# An antibody Fv against a Rap1a immunity protein domain

The binder covered a helical face of its target, a Rap1a immunity protein domain-containing protein from Rhizobium, along with an adjoining loop and the acidic C-terminal tail.

Target sequence: MRIHPLLFLAYLILPPSNSALAANFMTVEQFQALCKSDQQGATNYMAGLLDSRAYLEHRFYESIRSQPTRAASWERLRERLLPEYCIPTSSAAQVTQELCHWLDTHELKSTTSMSAAVNRAFPKKFPCPEE

Starting antibody Fv: VH: QVQLQQSGAELVKPGASVKLSCKASGYTFTSDIIYWVKQRPGQGLEWIGEIYMNYASSNFNEKFKSKATLTVDKSSSTAYMQLSSLTSEDSAVYYCTRRVKYFYWGQGTLVTVSA VL: DIQMTQSPASLSVSVGETVTITCRASENIYNKLAWYQQKQGKSPQLLVYAASKLRDGVPSRFSGSGSGTQYSLKINSLQSEDFGSYYCQHGSYLSLTFGGGTKLEIK

Heavy-chain residues carry the prefix H:, light-chain residues L:, and target residues none. Numbering runs sequentially along each chain and follows no antibody scheme. All structures and all verdicts on binding were computed, not measured. Each step tested one or more swaps on the running best, initially the starting Fv.

## Step 1: H:T30W

In CDR-H1, H:T30 rested against A54 on a target helix. When H:T30W was modeled, the complex was essentially unaffected, and the swap was not kept. The tryptophan reached L50 and I87 as well as A54, but L:Y93 lost its hydrogen bond to E57. Gains and losses may have canceled.

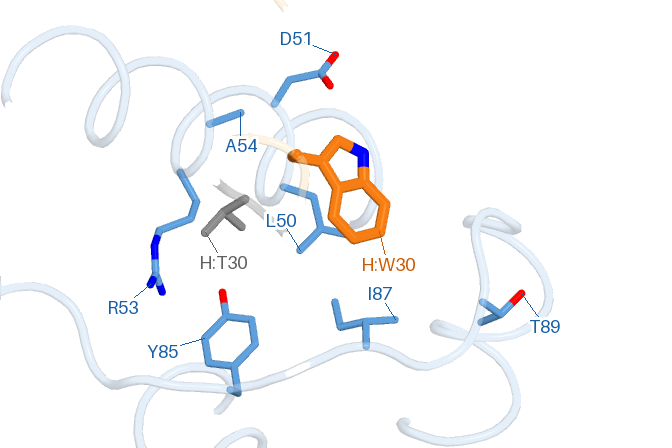
H:T30W beside L50, A54 and I87, with the old side chain gray, the new one orange and target residues blue. Each close-up shows one of several predicted models, with close polar atoms joined by dashes; some don't hold up in repeat predictions, and the text doesn't count them.

## Step 2: H:Y104G

H:Y104 of CDR-H3 lay along E130 and E131 and hydrogen-bonded to the tail's backbone. Computed for H:Y104G: roughly unaltered binding, so the tyrosine stayed. Glycine made no lasting contact, while H:Y102 found E84 and C86. That rearrangement may have compensated for the missing ring.

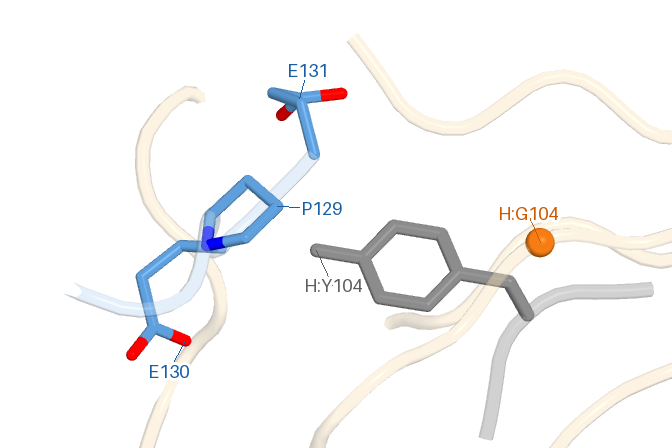
H:Y104G next to P129, E130 and E131.

## Step 3: H:T30V and L:Y93M

H:T30 touched A54, while L:Y93 of CDR-L3 lay against E75 and R78 and hydrogen-bonded to E57. For this variant, binding probably persisted unchanged, and neither swap was adopted. Valine met R53 and Y85. Methionine lost the E57 bond but added Y61 and I64, suggesting that a flexible nonpolar side chain could stand in for the ring.

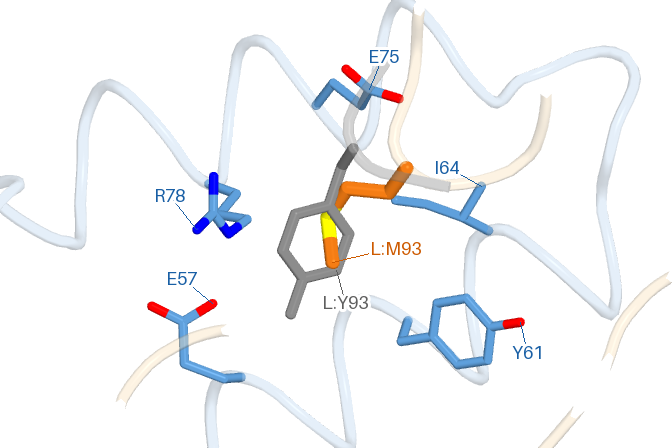
L:Y93M among E57, Y61, I64, E75 and R78.

## Step 4: H:N54A

H:N54 in CDR-H2 only grazed the target's A54. When H:N54A was modeled, the complex was stabilized, and this variant became the running best. The alanine had no persistent target contact, and L:Y93 lost its bond to E57, so the contacts did not explain the gain. Removing a polar amide with no partner on the target may have helped.

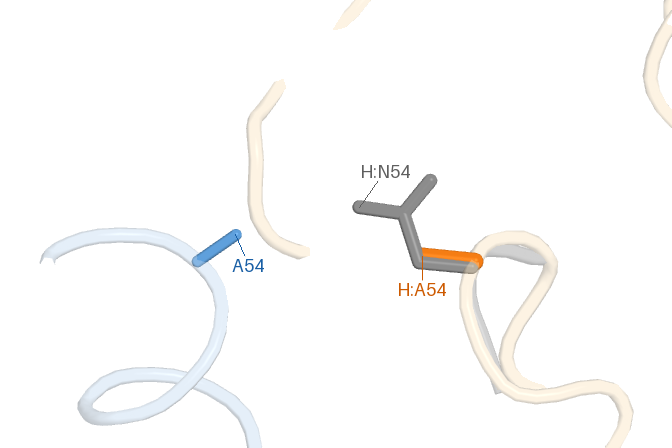
H:N54A near the target's A54.

## Step 5: L:Y93F and L:L94I

In the running best, L:Y93 touched I64 and hydrogen-bonded to E75 and R78. Its neighbor L:L94 lay against I64, R65, P68 and A71. Computed for the pair: much the same binding, so neither was kept. Phenylalanine contacted Y61 and R78, and isoleucine contacted Y61, I64 and R65. This patch apparently accepted more than one arrangement of hydrophobic side chains.

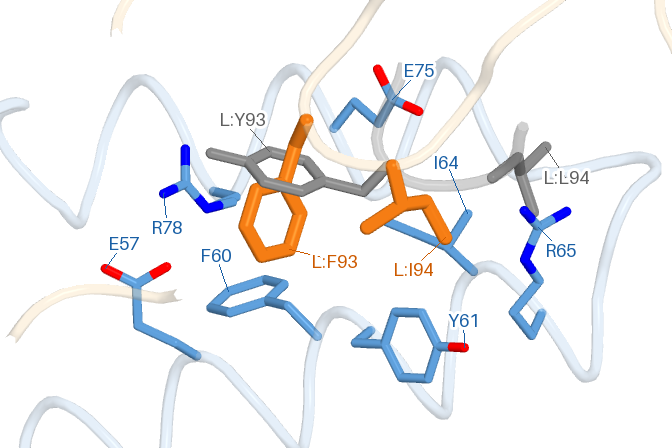
L:Y93F and L:L94I near Y61, I64, R65 and R78, with the old binder laid onto the new pose.

## Step 6: H:N59P and H:K101N

H:N59 of CDR-H2 hydrogen-bonded to Y61 and leaned on R65, while H:K101 of CDR-H3 touched E130. For this variant, binding probably deteriorated sharply, and it was discarded. No reliable placement on the target emerged. Proline constrains the backbone and lacks an amide hydrogen, and asparagine removed a positive charge beside the acidic tail. Either could have been responsible.

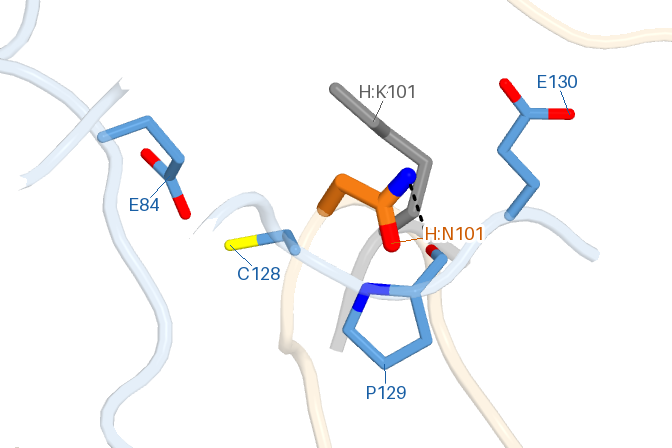
H:K101N with E84, C128, P129 and E130.

## Step 7: L:Y49F

The framework residue L:Y49 hydrogen-bonded to E130. When L:Y49F was modeled, the complex was about as stable as before, and the tyrosine was retained. Without a hydroxyl, the ring merely brushed E130. The bond probably contributed little, as is common where water competes for both partners.

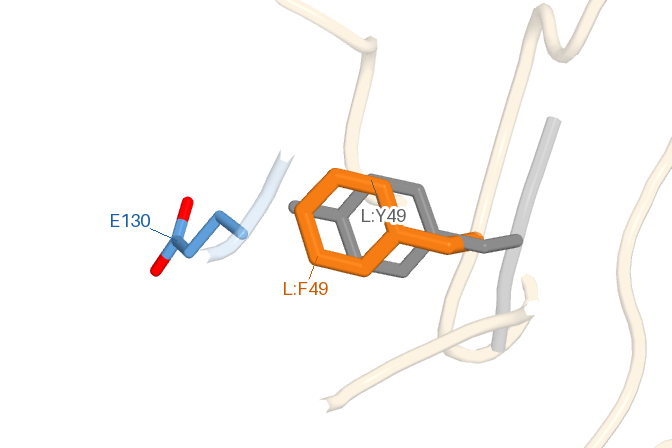
L:Y49F beside E130.

## Step 8: H:G26S and H:Y55F

H:G26 in CDR-H1 skimmed P88, and H:Y55 in CDR-H2 rested on H58. Computed for these swaps: essentially unaltered binding, and both were set aside. Serine remained marginal to P88, while phenylalanine kept H58 and added A54. The tyrosine's hydroxyl therefore seemed dispensable.

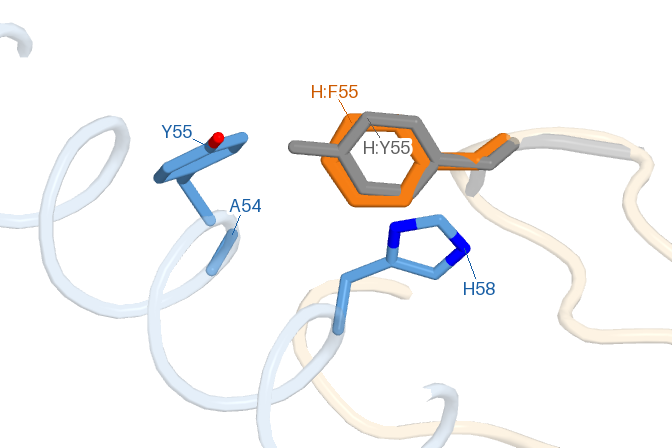
H:Y55F against the target's A54, Y55 and H58.

## Step 9: H:Y55E

Here H:Y55, the ring resting on H58, was changed alone. For the H:Y55E variant, binding probably weakened greatly, and the running best stood. The antibody could no longer be placed with confidence. Since phenylalanine had been tolerated, the likely cause was losing the aromatic surface, bringing a charge against this helix, or both.

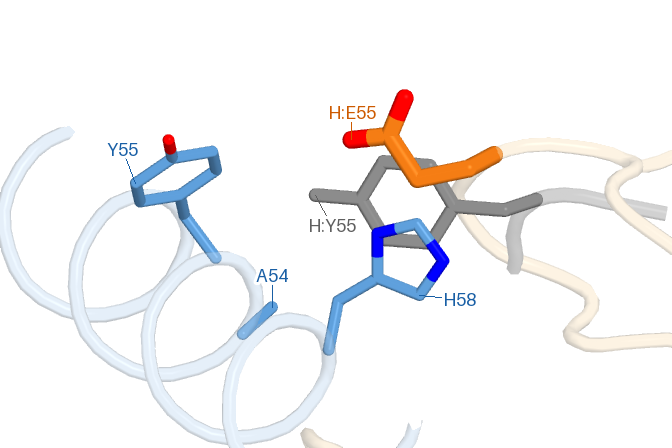
H:Y55E with the target's A54, Y55 and H58.

## Step 10: H:E50V and L:Y30D

H:E50 of CDR-H2 hydrogen-bonded to Y61 and formed a salt bridge with R65. L:Y30 of CDR-L1 covered A72 and R76. When both swaps were modeled, the complex was destabilized, and they were dropped. Aspartate made a salt bridge with R76, but valine held no target contact, and H:I33 and H:N59 lost Y61 and R65, respectively. Disruption around those two target residues may have outweighed the new charge pair, although losing the L:Y30 ring could also have mattered.

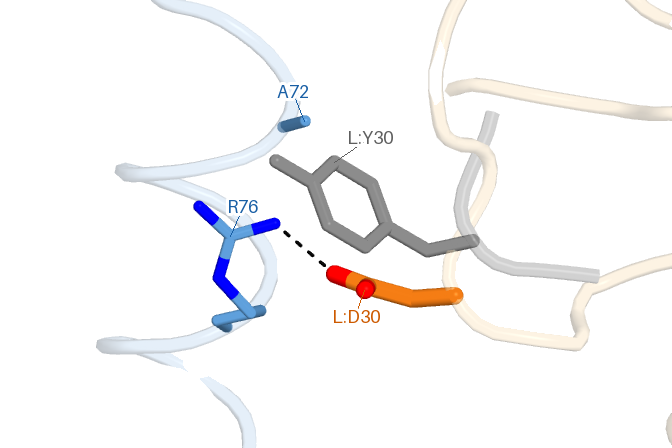
L:Y30D beside A72 and R76.

## Step 11: H:Y35F and L:S92Y

H:Y35 in CDR-H1 had no regular contact with the target, and L:S92 in CDR-L3 hydrogen-bonded to E75. Computed for the pair: tighter binding, making this the running best. The phenylalanine only just reached R65, whereas the new tyrosine spread over A72, E75 and R76. Glutamate and arginine have nonpolar stems that a ring can cover, which offered a plausible explanation, but neither swap was tested alone.

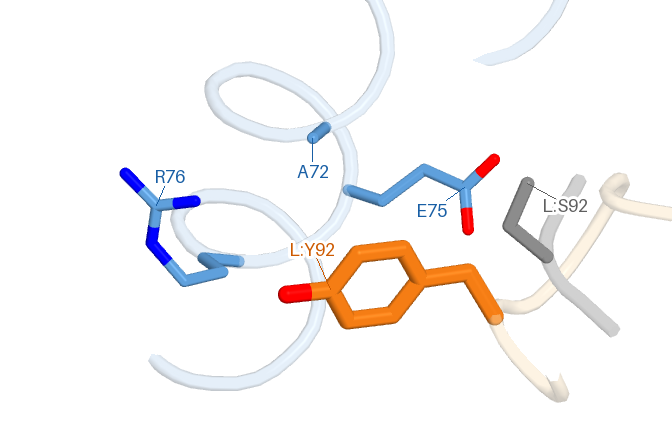
L:S92Y against A72, E75 and R76, with the old binder laid onto the new pose.

## Step 12: H:D32Y and H:Y52M

H:D32 in CDR-H1 made no sustained target contact, while H:Y52 in CDR-H2 sat against H58 and Y61. For this variant, binding probably improved, and both swaps were carried forward. Methionine kept those partners and added E57. H:Y32 stayed off the target, yet nearby H:Y27 gained C86 and I87, and H:F29 gained L50. A more adaptable side chain on the helix, a resettled CDR-H1, or both may have helped.

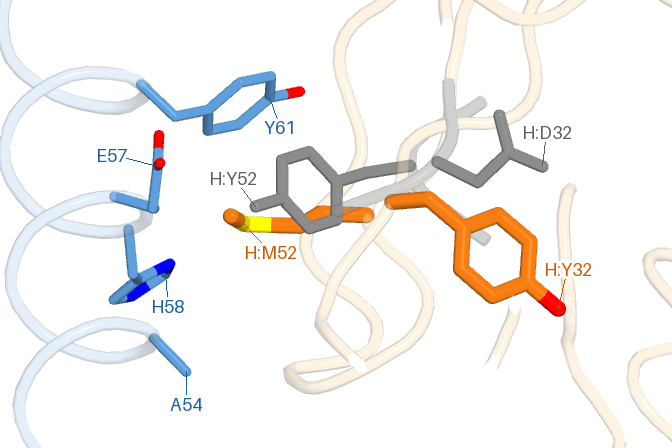
H:Y52M and H:D32Y with A54, E57, H58 and Y61.

## Step 13: H:S31V and H:Y55K

H:S31 in CDR-H1 now had no stable partner, and H:Y55 touched the target's Y55 and H58. When these swaps were modeled, the complex was strongly destabilized, so neither was kept. Valine reached E57, but lysine retained only H58, and other CDR-H2 contacts with E57 and Y61 disappeared. Together with step 9, this suggested that H:Y55 was best left an uncharged ring, though valine may have shared the blame.

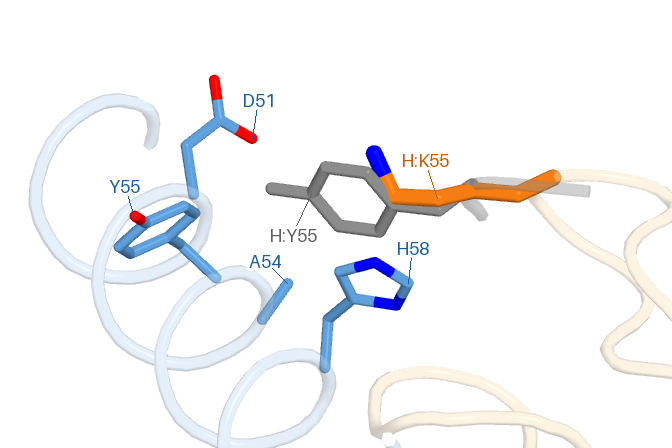
H:Y55K near the target's D51, A54, Y55 and H58.

## Step 14: H:Y27F and L:Y30F

H:Y27 of CDR-H1 lay across C86, I87, P88 and P129, and L:Y30 touched R76. Computed for the pair: much weaker binding, so both tyrosines stayed. H:F27 kept C86 and P129 but lost I87 and P88, while L:F30 still met R76. Farther away, L:D1 lost a backbone bond to P68. These modest shifts did not fully explain so large a decline, and either hydroxyl could have mattered.

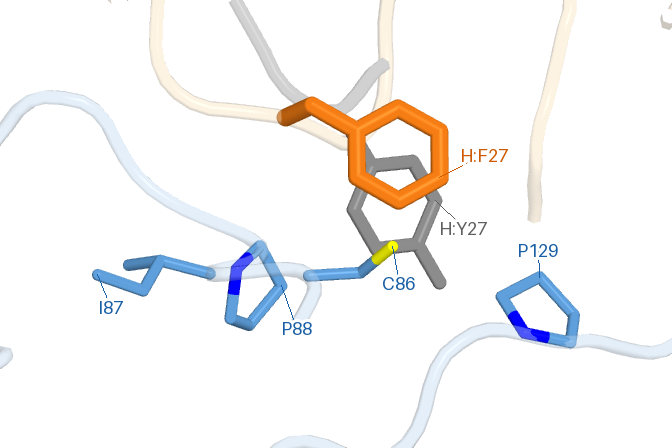
H:Y27F with C86, I87, P88 and P129.

## Step 15: H:K101H and L:Y93W

H:K101 touched C128 and formed a salt bridge with E130. L:Y93 lay against I64 and R78, its backbone bonded to E75. For this variant, binding probably deteriorated, and it was not adopted. Histidine exchanged the salt bridge for a hydrogen bond to E84. Tryptophan added F60 and Y61, but H:F29 lost T89, S91 and A92. The lost charge pair, or a bulky ring displacing the antibody, may have cost more than the additions returned.

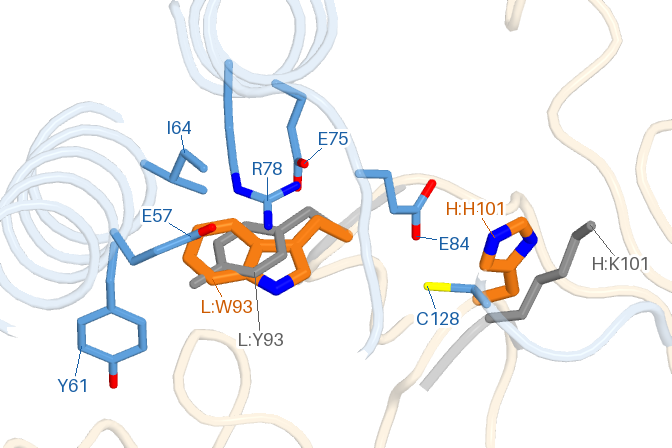
L:Y93W and H:K101H with Y61, I64, R78, E84 and C128.

## Step 16: H:F29Q

H:F29 of CDR-H1 nestled among L50, I87, T89, S90, S91 and A92, where the target's loop met its helices. When H:F29Q was modeled, the complex was severely destabilized, and phenylalanine was retained. Glutamine left that site and only skirted E84, Y85 and C86, while distant light-chain backbone bonds to P68 and E75 also vanished. The ring probably served as a hydrophobic anchor that a polar amide could not replace.

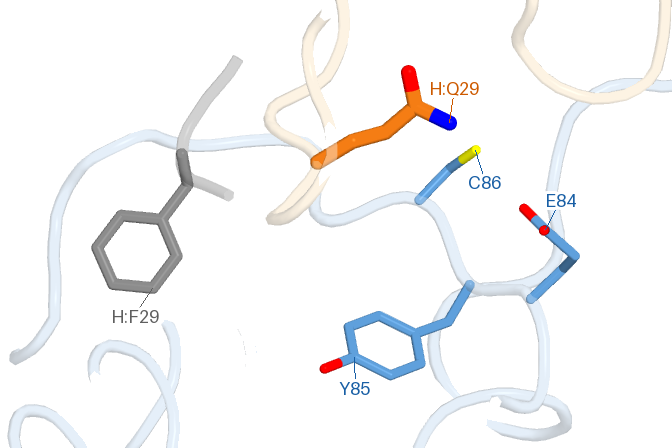
H:F29Q near E84, Y85 and C86, with the old binder laid onto the new pose.

## Step 17: H:F35M and H:K101R

H:F35 lightly touched R65, while H:K101 contacted C128 and paired with E130. Computed for these swaps: far weaker binding, and both were rejected. No dependable arrangement of the complex was found, so contacts offered no explanation. Arginine preserved the charge but may have fitted poorly, or methionine may have removed support for the binding loops.

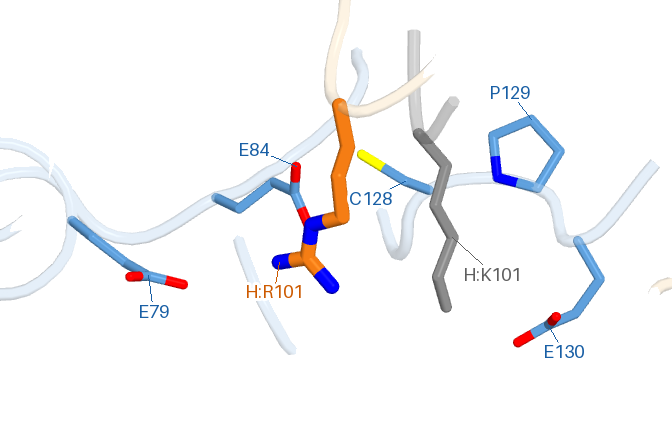
H:K101R with E84, C128, P129 and E130, the variant laid onto the earlier design's pose.

## What this target wants from a binder

The overall best design came from step 12 and carried H:D32Y, H:Y35F, H:Y52M, H:N54A and L:S92Y. Its predicted binding was far better than that of the starting Fv, and its interface was modeled with confidence.

Final Fv: VH: QVQLQQSGAELVKPGASVKLSCKASGYTFTSYIIFWVKQRPGQGLEWIGEIMMAYASSNFNEKFKSKATLTVDKSSSTAYMQLSSLTSEDSAVYYCTRRVKYFYWGQGTLVTVSA VL: DIQMTQSPASLSVSVGETVTITCRASENIYNKLAWYQQKQGKSPQLLVYAASKLRDGVPSRFSGSGSGTQYSLKINSLQSEDFGSYYCQHGYYLSLTFGGGTKLEIK

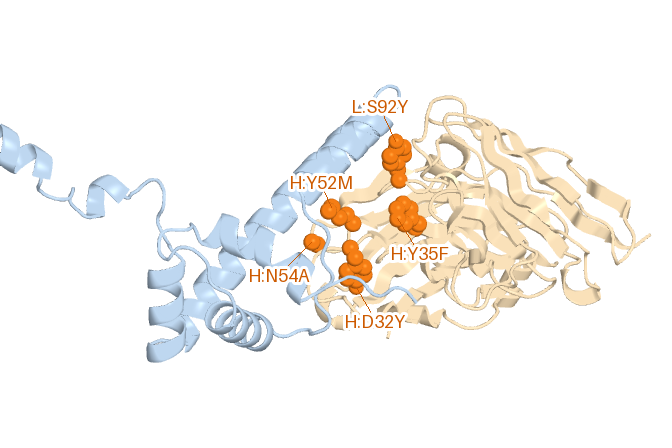
The whole final complex, with the target pale blue, the binder pale orange and side chains that differ from the start as orange spheres.

The clearest evidence came from single swaps. The predictions favored a hydrophobic ring at H:F29, beside L50 and I87, and an uncharged aromatic at H:Y55, against H58. They also preferred alanine to asparagine at heavy-chain position 54.

Paired swaps gave more tentative guidance. They favored H:M52 along E57, H58 and Y61, and L:Y92 over A72, E75 and R76, accompanied by H:Y32 and H:F35, respectively. They supported keeping H:E50 and H:N59 as polar partners for Y61 and R65, and tyrosine at H:Y27 and L:Y30. Lysine looked safest at H:K101, opposite E130, since every variant replacing it fared worse, though each carried another swap. L:Y93 and L:L94 tolerated some hydrophobic alternatives around Y61 and I64, while H:T30, H:Y104 and L:Y49 seemed less demanding.

The predictions argued against a polar replacement for H:F29, a charge at H:Y55 and, less certainly, proline at H:N59. They also cautioned against pursuing extra contacts for their own sake, because neither tryptophan variant improved modeled binding despite reaching more of the target.